Substitutions in a minibinder against toxin ParE1/3/4

The target is toxin ParE1/3/4: MTSIVRRPRAEKDLVEIWAYIAQDDVRAAGLVDQIQAKLVLVADRPLIGRARPELAEALRSIAVGNYVLFYQPTPAGIDLVRIRSRYLDLDASDFVP

The starting minibinder, 63 residues long, is: NKDIEEYKETIELLEKKMKEIAKYIRRKTGGSKKGKRELKRLLKSANKIKASFKKFISMLENQ

Co-folded model of the target and the binder:
């Protein structure tokens, strides 16, 4: 009964990450499965991620491999807002609508 | 709807990248058995992404 809404920018992030990894590493296939599994987990338990109010209201984050999923809880589950490398600096402009 | 256009553009980007990666892997491996298996795994993951996009676009178009 939970829902996962993937905002357009998060979907673009996933495609770009997949394409980047796939050029030099077959692990791209595993990453997609790992991200999907993590999304199911946080949709069921939205508060397990780290609160990130310094980046955006109601924003939370959780790691998967070398990447971080940024999401906002909803009444039915979550909205996936962005996917970023954990090695990049972040600021609020990365999370504007 | 602007969101639907953005999803469609992302599908086009993914399809372009799938073609580029397939060419790269075929050249790199010379069409070897290992290379074909590697390409099959990568394309399977890309098709999962594409199927998710198409399902979501269909939901938006039917609202």
């Amino acid at each position: 009964m939970t829902s996962i809404v993937r905002r357009p920018r998060a979907e673009k992030d996933l495609v770009e990450i997949w394409a980047y990894i796939a050029q030099d590493d077959v692990r791209a296939a595993g990453l997609v499965d790992q991200i999907q599994a993590k999304l199911v987990l946080v949709a069921d338990r939205p508060l397990i991620g780290r609160a990130r109010p310094e980046l955006a209201e109601a924003l939370r984050s959780i790691a998967v491999g070398n990447y971080v999923l940024f999401y906002q809880p909803t009444p039915a589950g979550i909205d996936l807002v962005r996917i970023r490398s954990r090695y990049l600096d972040l600021d609020a402009s990365d999370f504007v609508p | 709807n602007k969101d639907i256009e953005e999803y469609k553009e992302t599908i086009e980007l993914l399809e372009k990248k799938m073609k580029e990666i397939a060419k790269y892997i075929r050249r790199k491996t010379g069409g070897s058995k290992k290379g074909k298996r590697e390409l099959k795994r990568l394309l399977k993951s890309a098709n999962k992404i594409k199927a998710s996009f198409k399902k979501f676009i269909s939901m938006l178009e039917n609202q």

All structures and outcomes here are computed predictions rather than measurements, and real binding may differ.

1. Q: What does the binder substitution L42->I do to affinity for the target? A: It leaves predicted affinity about the same. On the binder's second helix, leucine rests against target A22 and V26, while isoleucine meets target W18 and A22. Trading one hydrophobic contact for another appears to even out, and the starting design remains the incumbent.

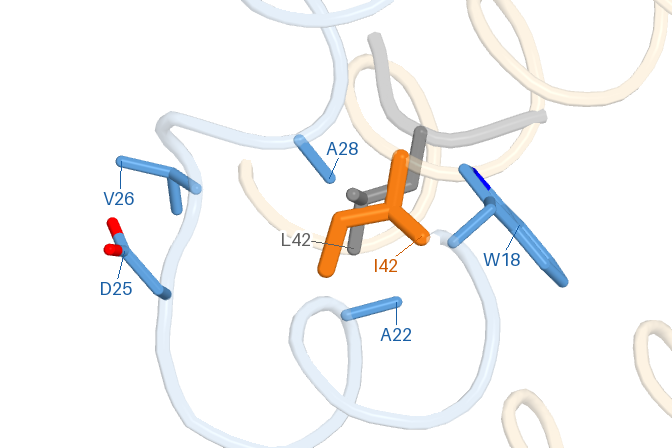
L42->I is shown with the old side chain gray, the new one orange, and target residues including W18, A22 and V26 blue. Throughout, dashed lines are the polar contacts of just the one model drawn; the description keeps to bonds found in a majority of the models.

2. Q: Would Y24->Q be a gain or a loss for binding? A: Neither one, as modelled. This first-helix tyrosine only grazes target Q23 and D24, and glutamine grazes Q23 alone, so there seems little to lose in this design. The incumbent keeps Y24.

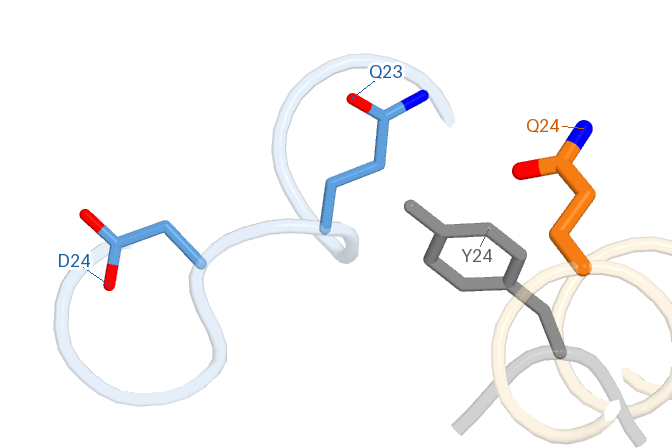
Y24->Q is shown beside target Q23 and D24.

3. Q: Could S45->L cost the binder some of its grip? A: Yes, the predicted grip loosens. Serine, on the second helix, hydrogen-bonds to target W18 and sits against target A29. Leucine cannot make that side-chain bond and may crowd the site, but this candidate cannot be placed reliably on the target, so its contacts are unknown. S45 stays.

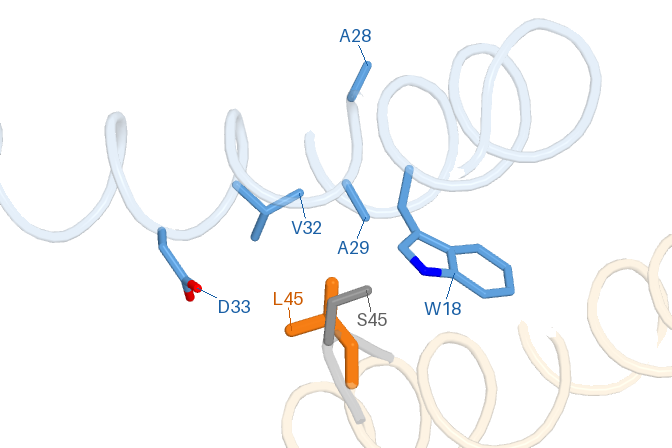
S45->L is shown with target W18, A29 and their neighbours.

4. Q: Which word fits the F56->Q candidate's binding, stronger or weaker? A: Stronger, by a large predicted margin. Phenylalanine, late in the second helix, brushes target V5 and R6; glutamine also reaches target I4 and E11, all just as lightly. A polar amide may suit these partly charged surroundings better than an aromatic ring, though such faint contacts hardly explain the size of the gain. This candidate becomes the incumbent.

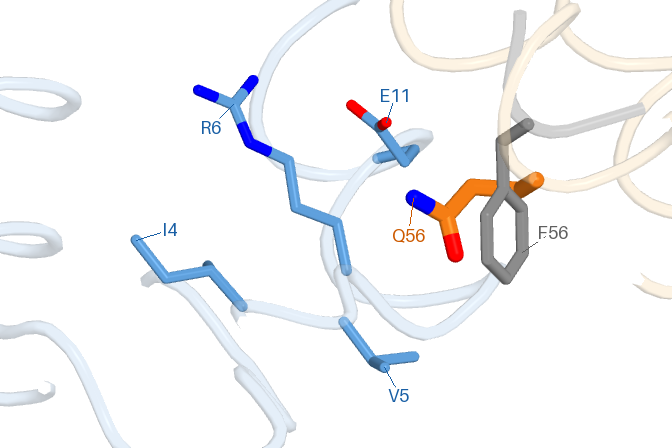
F56->Q is shown near target I4, V5, R6 and E11.

5. Q: Is I25->R likely to be harmful to binding? A: No, it is predicted to be very beneficial. Isoleucine on the first helix scarcely reaches target A22, whereas the longer arginine donates hydrogen bonds to the backbone of target A22 and Q23, near a helix end. Target D24 also gains a hydrogen bond from binder Y24 and a salt bridge from binder K28, while binder I21 settles against target A19. This polar network plausibly explains the gain, and R25 joins Q56 in the incumbent.

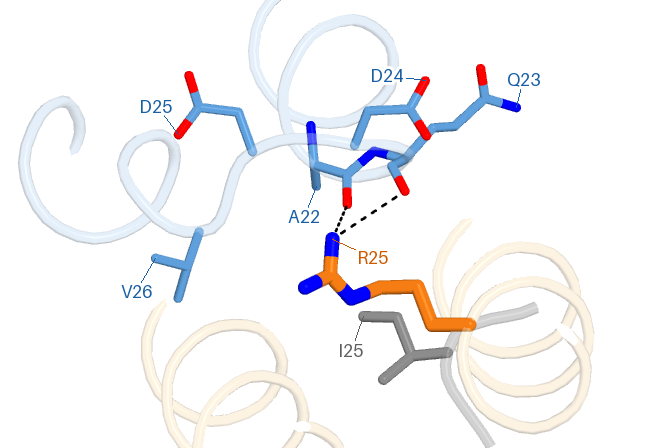
I25->R is shown alongside target A22 through V26.

6. Q: Please excuse the basic question, but what does S52->N do to affinity? A: It leaves computed affinity about level. Asparagine still lies against target R6 but drops the second-helix serine's hydrogen bond to target E11, and binder Q56 loses its packing with R6. These losses seem to cost little. The incumbent keeps S52.

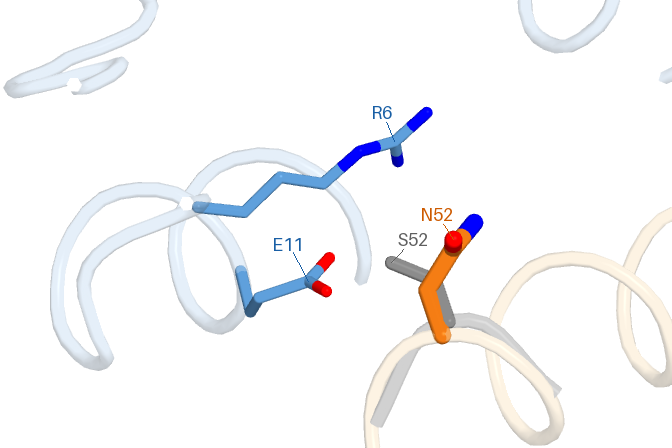
S52->N is shown with target R6 and E11.

7. Q: Would A46->L be a gain or a loss for binding? A: A large predicted loss. Both side chains meet target W18 from the second helix; binder L42 gains contact with W18, and binder Q56 loses its packing against target R6. Leucine's shape may fit awkwardly against the ring, but the contacts do not account for so large a drop. A46 stays.

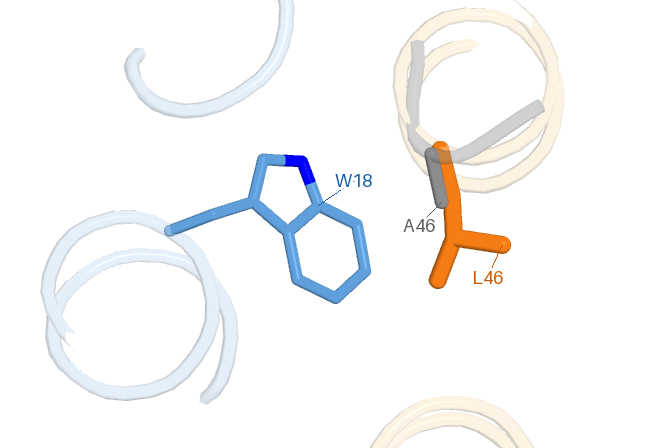
A46->L is shown next to target W18.

8. Q: Could K28->L cost the binder some of its grip? A: Yes, the modelled grip loosens greatly. This first-helix lysine forms a salt bridge with target D24, while uncharged leucine merely skims target V26. Binder Y24 also loses its hold on target Q23 and D24, and binder I21 leaves target A19. New contacts elsewhere, including binder K17 with target W18, do not compensate, suggesting that the salt bridge steadies this whole patch. K28 is retained.

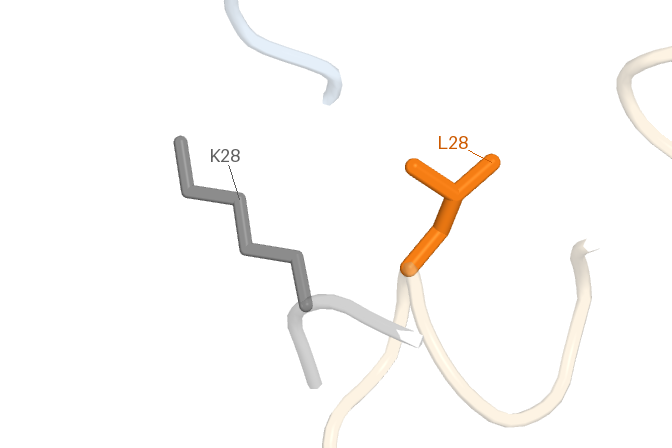
K28->L is shown with the old binder laid onto the new pose and no target residue near enough to draw.

9. Q: Pick the word for the F53->L candidate's binding: stronger or weaker? A: Stronger, according to the prediction. Phenylalanine on the second helix contacts target E11 and V15, and leucine keeps only E11, while binder S52 gains a hydrogen bond to target R6. The smaller side chain may let this stretch of helix seat better. L53 is carried forward with R25 and Q56.

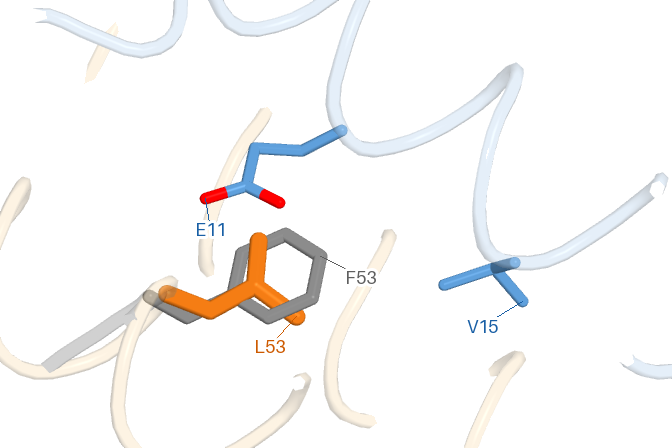
F53->L is shown beside target E11 and V15.

10. Q: Is E6->S likely to be harmful to binding? A: No, it is expected to be neutral. Glutamate and serine both lean on target P8 from early in the first helix, so the contact apparently needs no negative charge. The incumbent is unchanged.

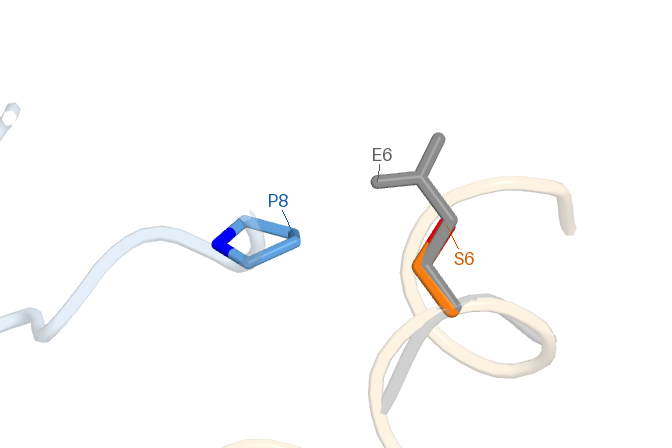
E6->S is shown next to target P8.

11. Q: What does R41->E do to affinity for the target? A: It leaves predicted affinity essentially alone. Both side chains lie against target V26 and A29 from the second helix. These partners are nonpolar, which may be why reversing the charge matters so little. R41 stays.

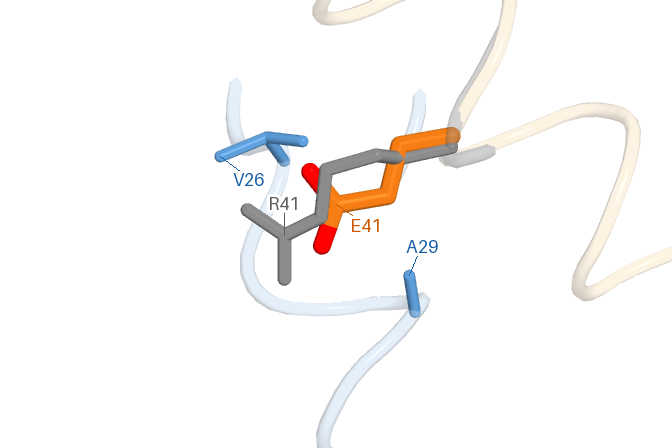
R41->E is shown with target V26 and A29.

12. Q: Would S52->H be a gain or a loss for binding? A: Neither one, as computed. Serine now hydrogen-bonds to target R6 and E11. Histidine bonds to and rests against R6 but gives up the E11 bond, and binder Q56 loses its hold on R6. With binder T10 picking up contact with target E11, the changes may roughly cancel. The incumbent stands.

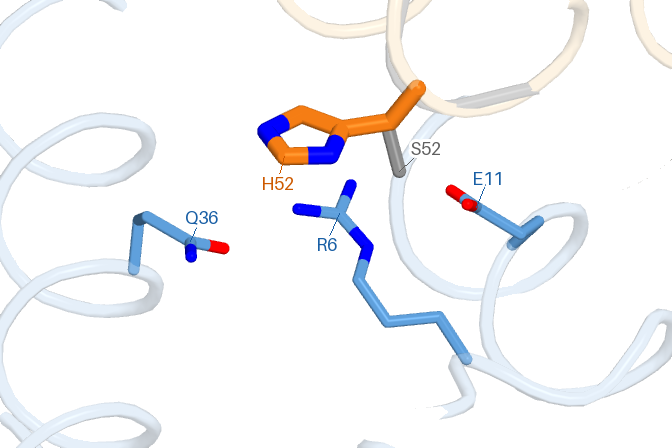
S52->H is shown among target R6, E11 and Q36.

13. Q: Could L42->I, made on the current incumbent, cost the binder some grip? A: No, the predicted grip stays about as before. This time isoleucine keeps both of leucine's partners, target A22 and V26, and adds target W18. The extra contact brings no clear advantage, so L42 remains.

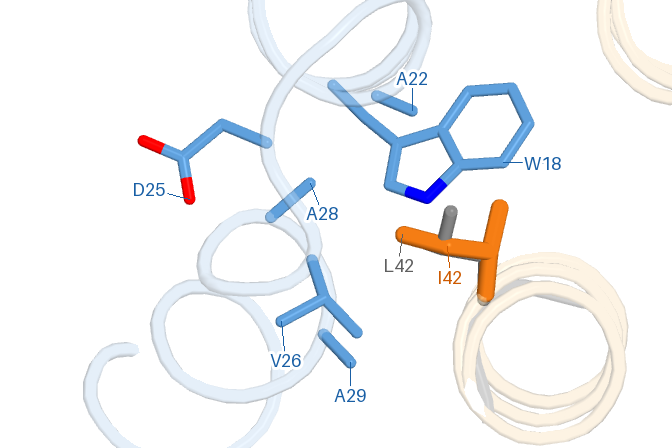
L42->I is shown with target residues including W18, A22, V26 and A29.

14. Q: Is the E38->L candidate's binding stronger or weaker? A: Neither; it is modelled as about equal. Either side chain touches target V26 from the second helix, and glutamate's carbon stem may already supply what packing this spot offers. E38 is kept.

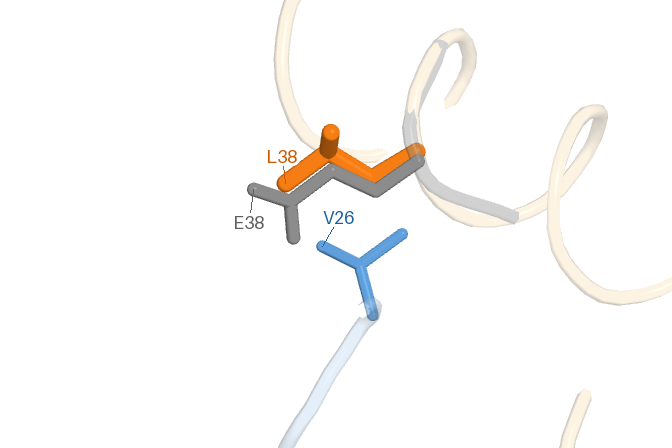
E38->L is shown beside target V26.

15. Q: Is D3->S likely to be harmful to binding? A: No, the prediction is neutral. Aspartate near the binder's N-terminus sits against target P8, which serine hardly reaches. That contact seems to contribute little, and the incumbent is unchanged.

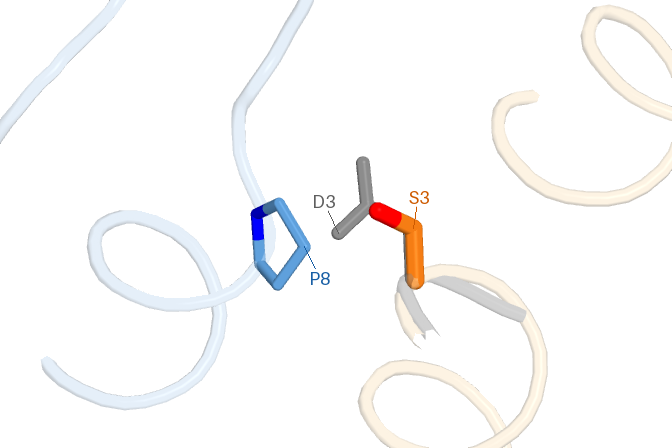
D3->S is shown near target P8.

16. Q: What does E6->D do to affinity? A: Expected affinity stays about where it is. The shorter aspartate preserves both the charge and the contact with target P8. Together with the serine candidate, this suggests a tolerant position. E6 stays.

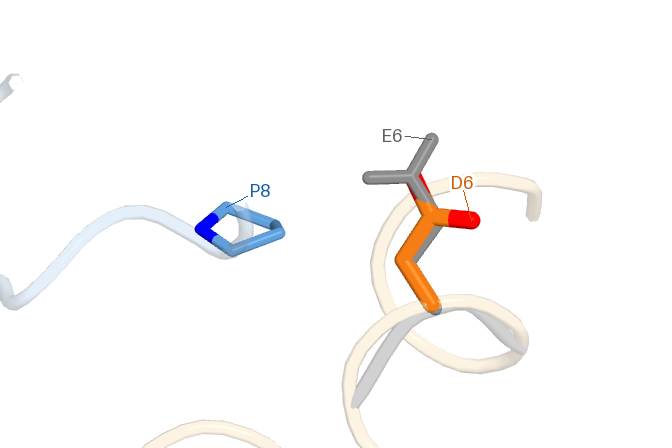
E6->D is shown with target P8.

17. Q: Would A46->F be a gain or a loss for binding? A: Neither one, in the prediction. Like alanine, phenylalanine contacts target W18, although binder I49 parts from target L14 and binder S52 loses its hydrogen bond to target R6. Favorable contact between aromatic rings might offset those losses. Bulk alone is therefore a poor explanation for the leucine result on the earlier incumbent. A46 is retained.

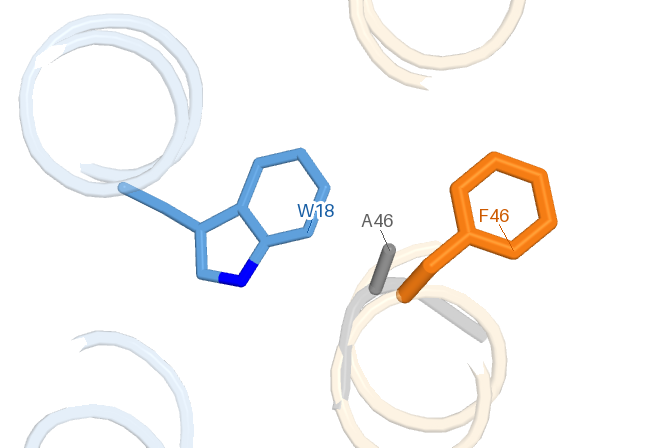
A46->F is shown beside target W18.

18. Q: Could L14->M cost the binder some of its grip? A: No, the computed grip is much the same. Methionine covers target V15 and W18 from the first helix as leucine does, and is probably a fair hydrophobic stand-in. Other contacts shuffle: binder M18 leaves target W18, binder I21 trades target A19 for Q23, and binder Q56 meets target V5. The incumbent keeps its leucine.

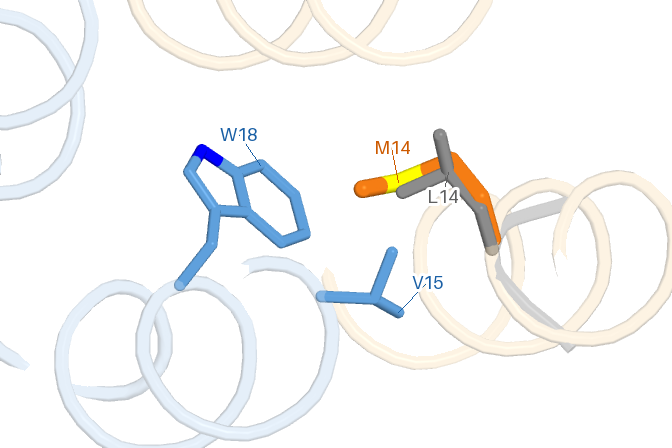
L14->M is shown with target V15 and W18.

The best design overall is candidate 9, which combines I25->R, F53->L and F56->Q and is predicted to bind far better than the start. Its sequence is: NKDIEEYKETIELLEKKMKEIAKYRRRKTGGSKKGKRELKRLLKSANKIKASLKKQISMLENQ

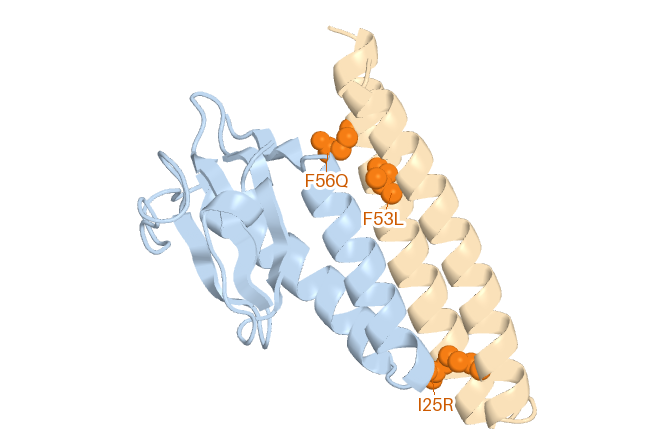
The whole final complex is shown with the target pale blue, the binder pale orange, and the side chains from I25->R, F53->L and F56->Q as orange spheres.

For this target, the predictions favor two helices that surround target W18 with nonpolar side chains. In the confidently modelled final interface, binder L14, M18, I21, A46 and I49 all meet that ring, and binder S45 hydrogen-bonds to it. Binder Y7 bonds to the backbone of target R6 and binder K48 pairs with target D33, though no candidate tests either.

Around that core, the predictions favor polar side chains: arginine at binder position 25 to reach the backbone of target A22 and Q23, lysine at 28 to pair with target D24, and glutamine at 56 near target R6. At binder position 53, beside target E11, they prefer leucine to phenylalanine.

Binder positions 3, 6, 14, 38, 41, 42 and 52 tolerate the substitutions tried without a clear gain, while position 24 is tested only before its bond to target D24 forms. The predictions argue against leucine at binder positions 28, 45 and 46, so adding hydrophobic surface is no dependable route to tighter predicted binding, least of all where it removes the salt bridge to target D24 or the hydrogen bond to target W18.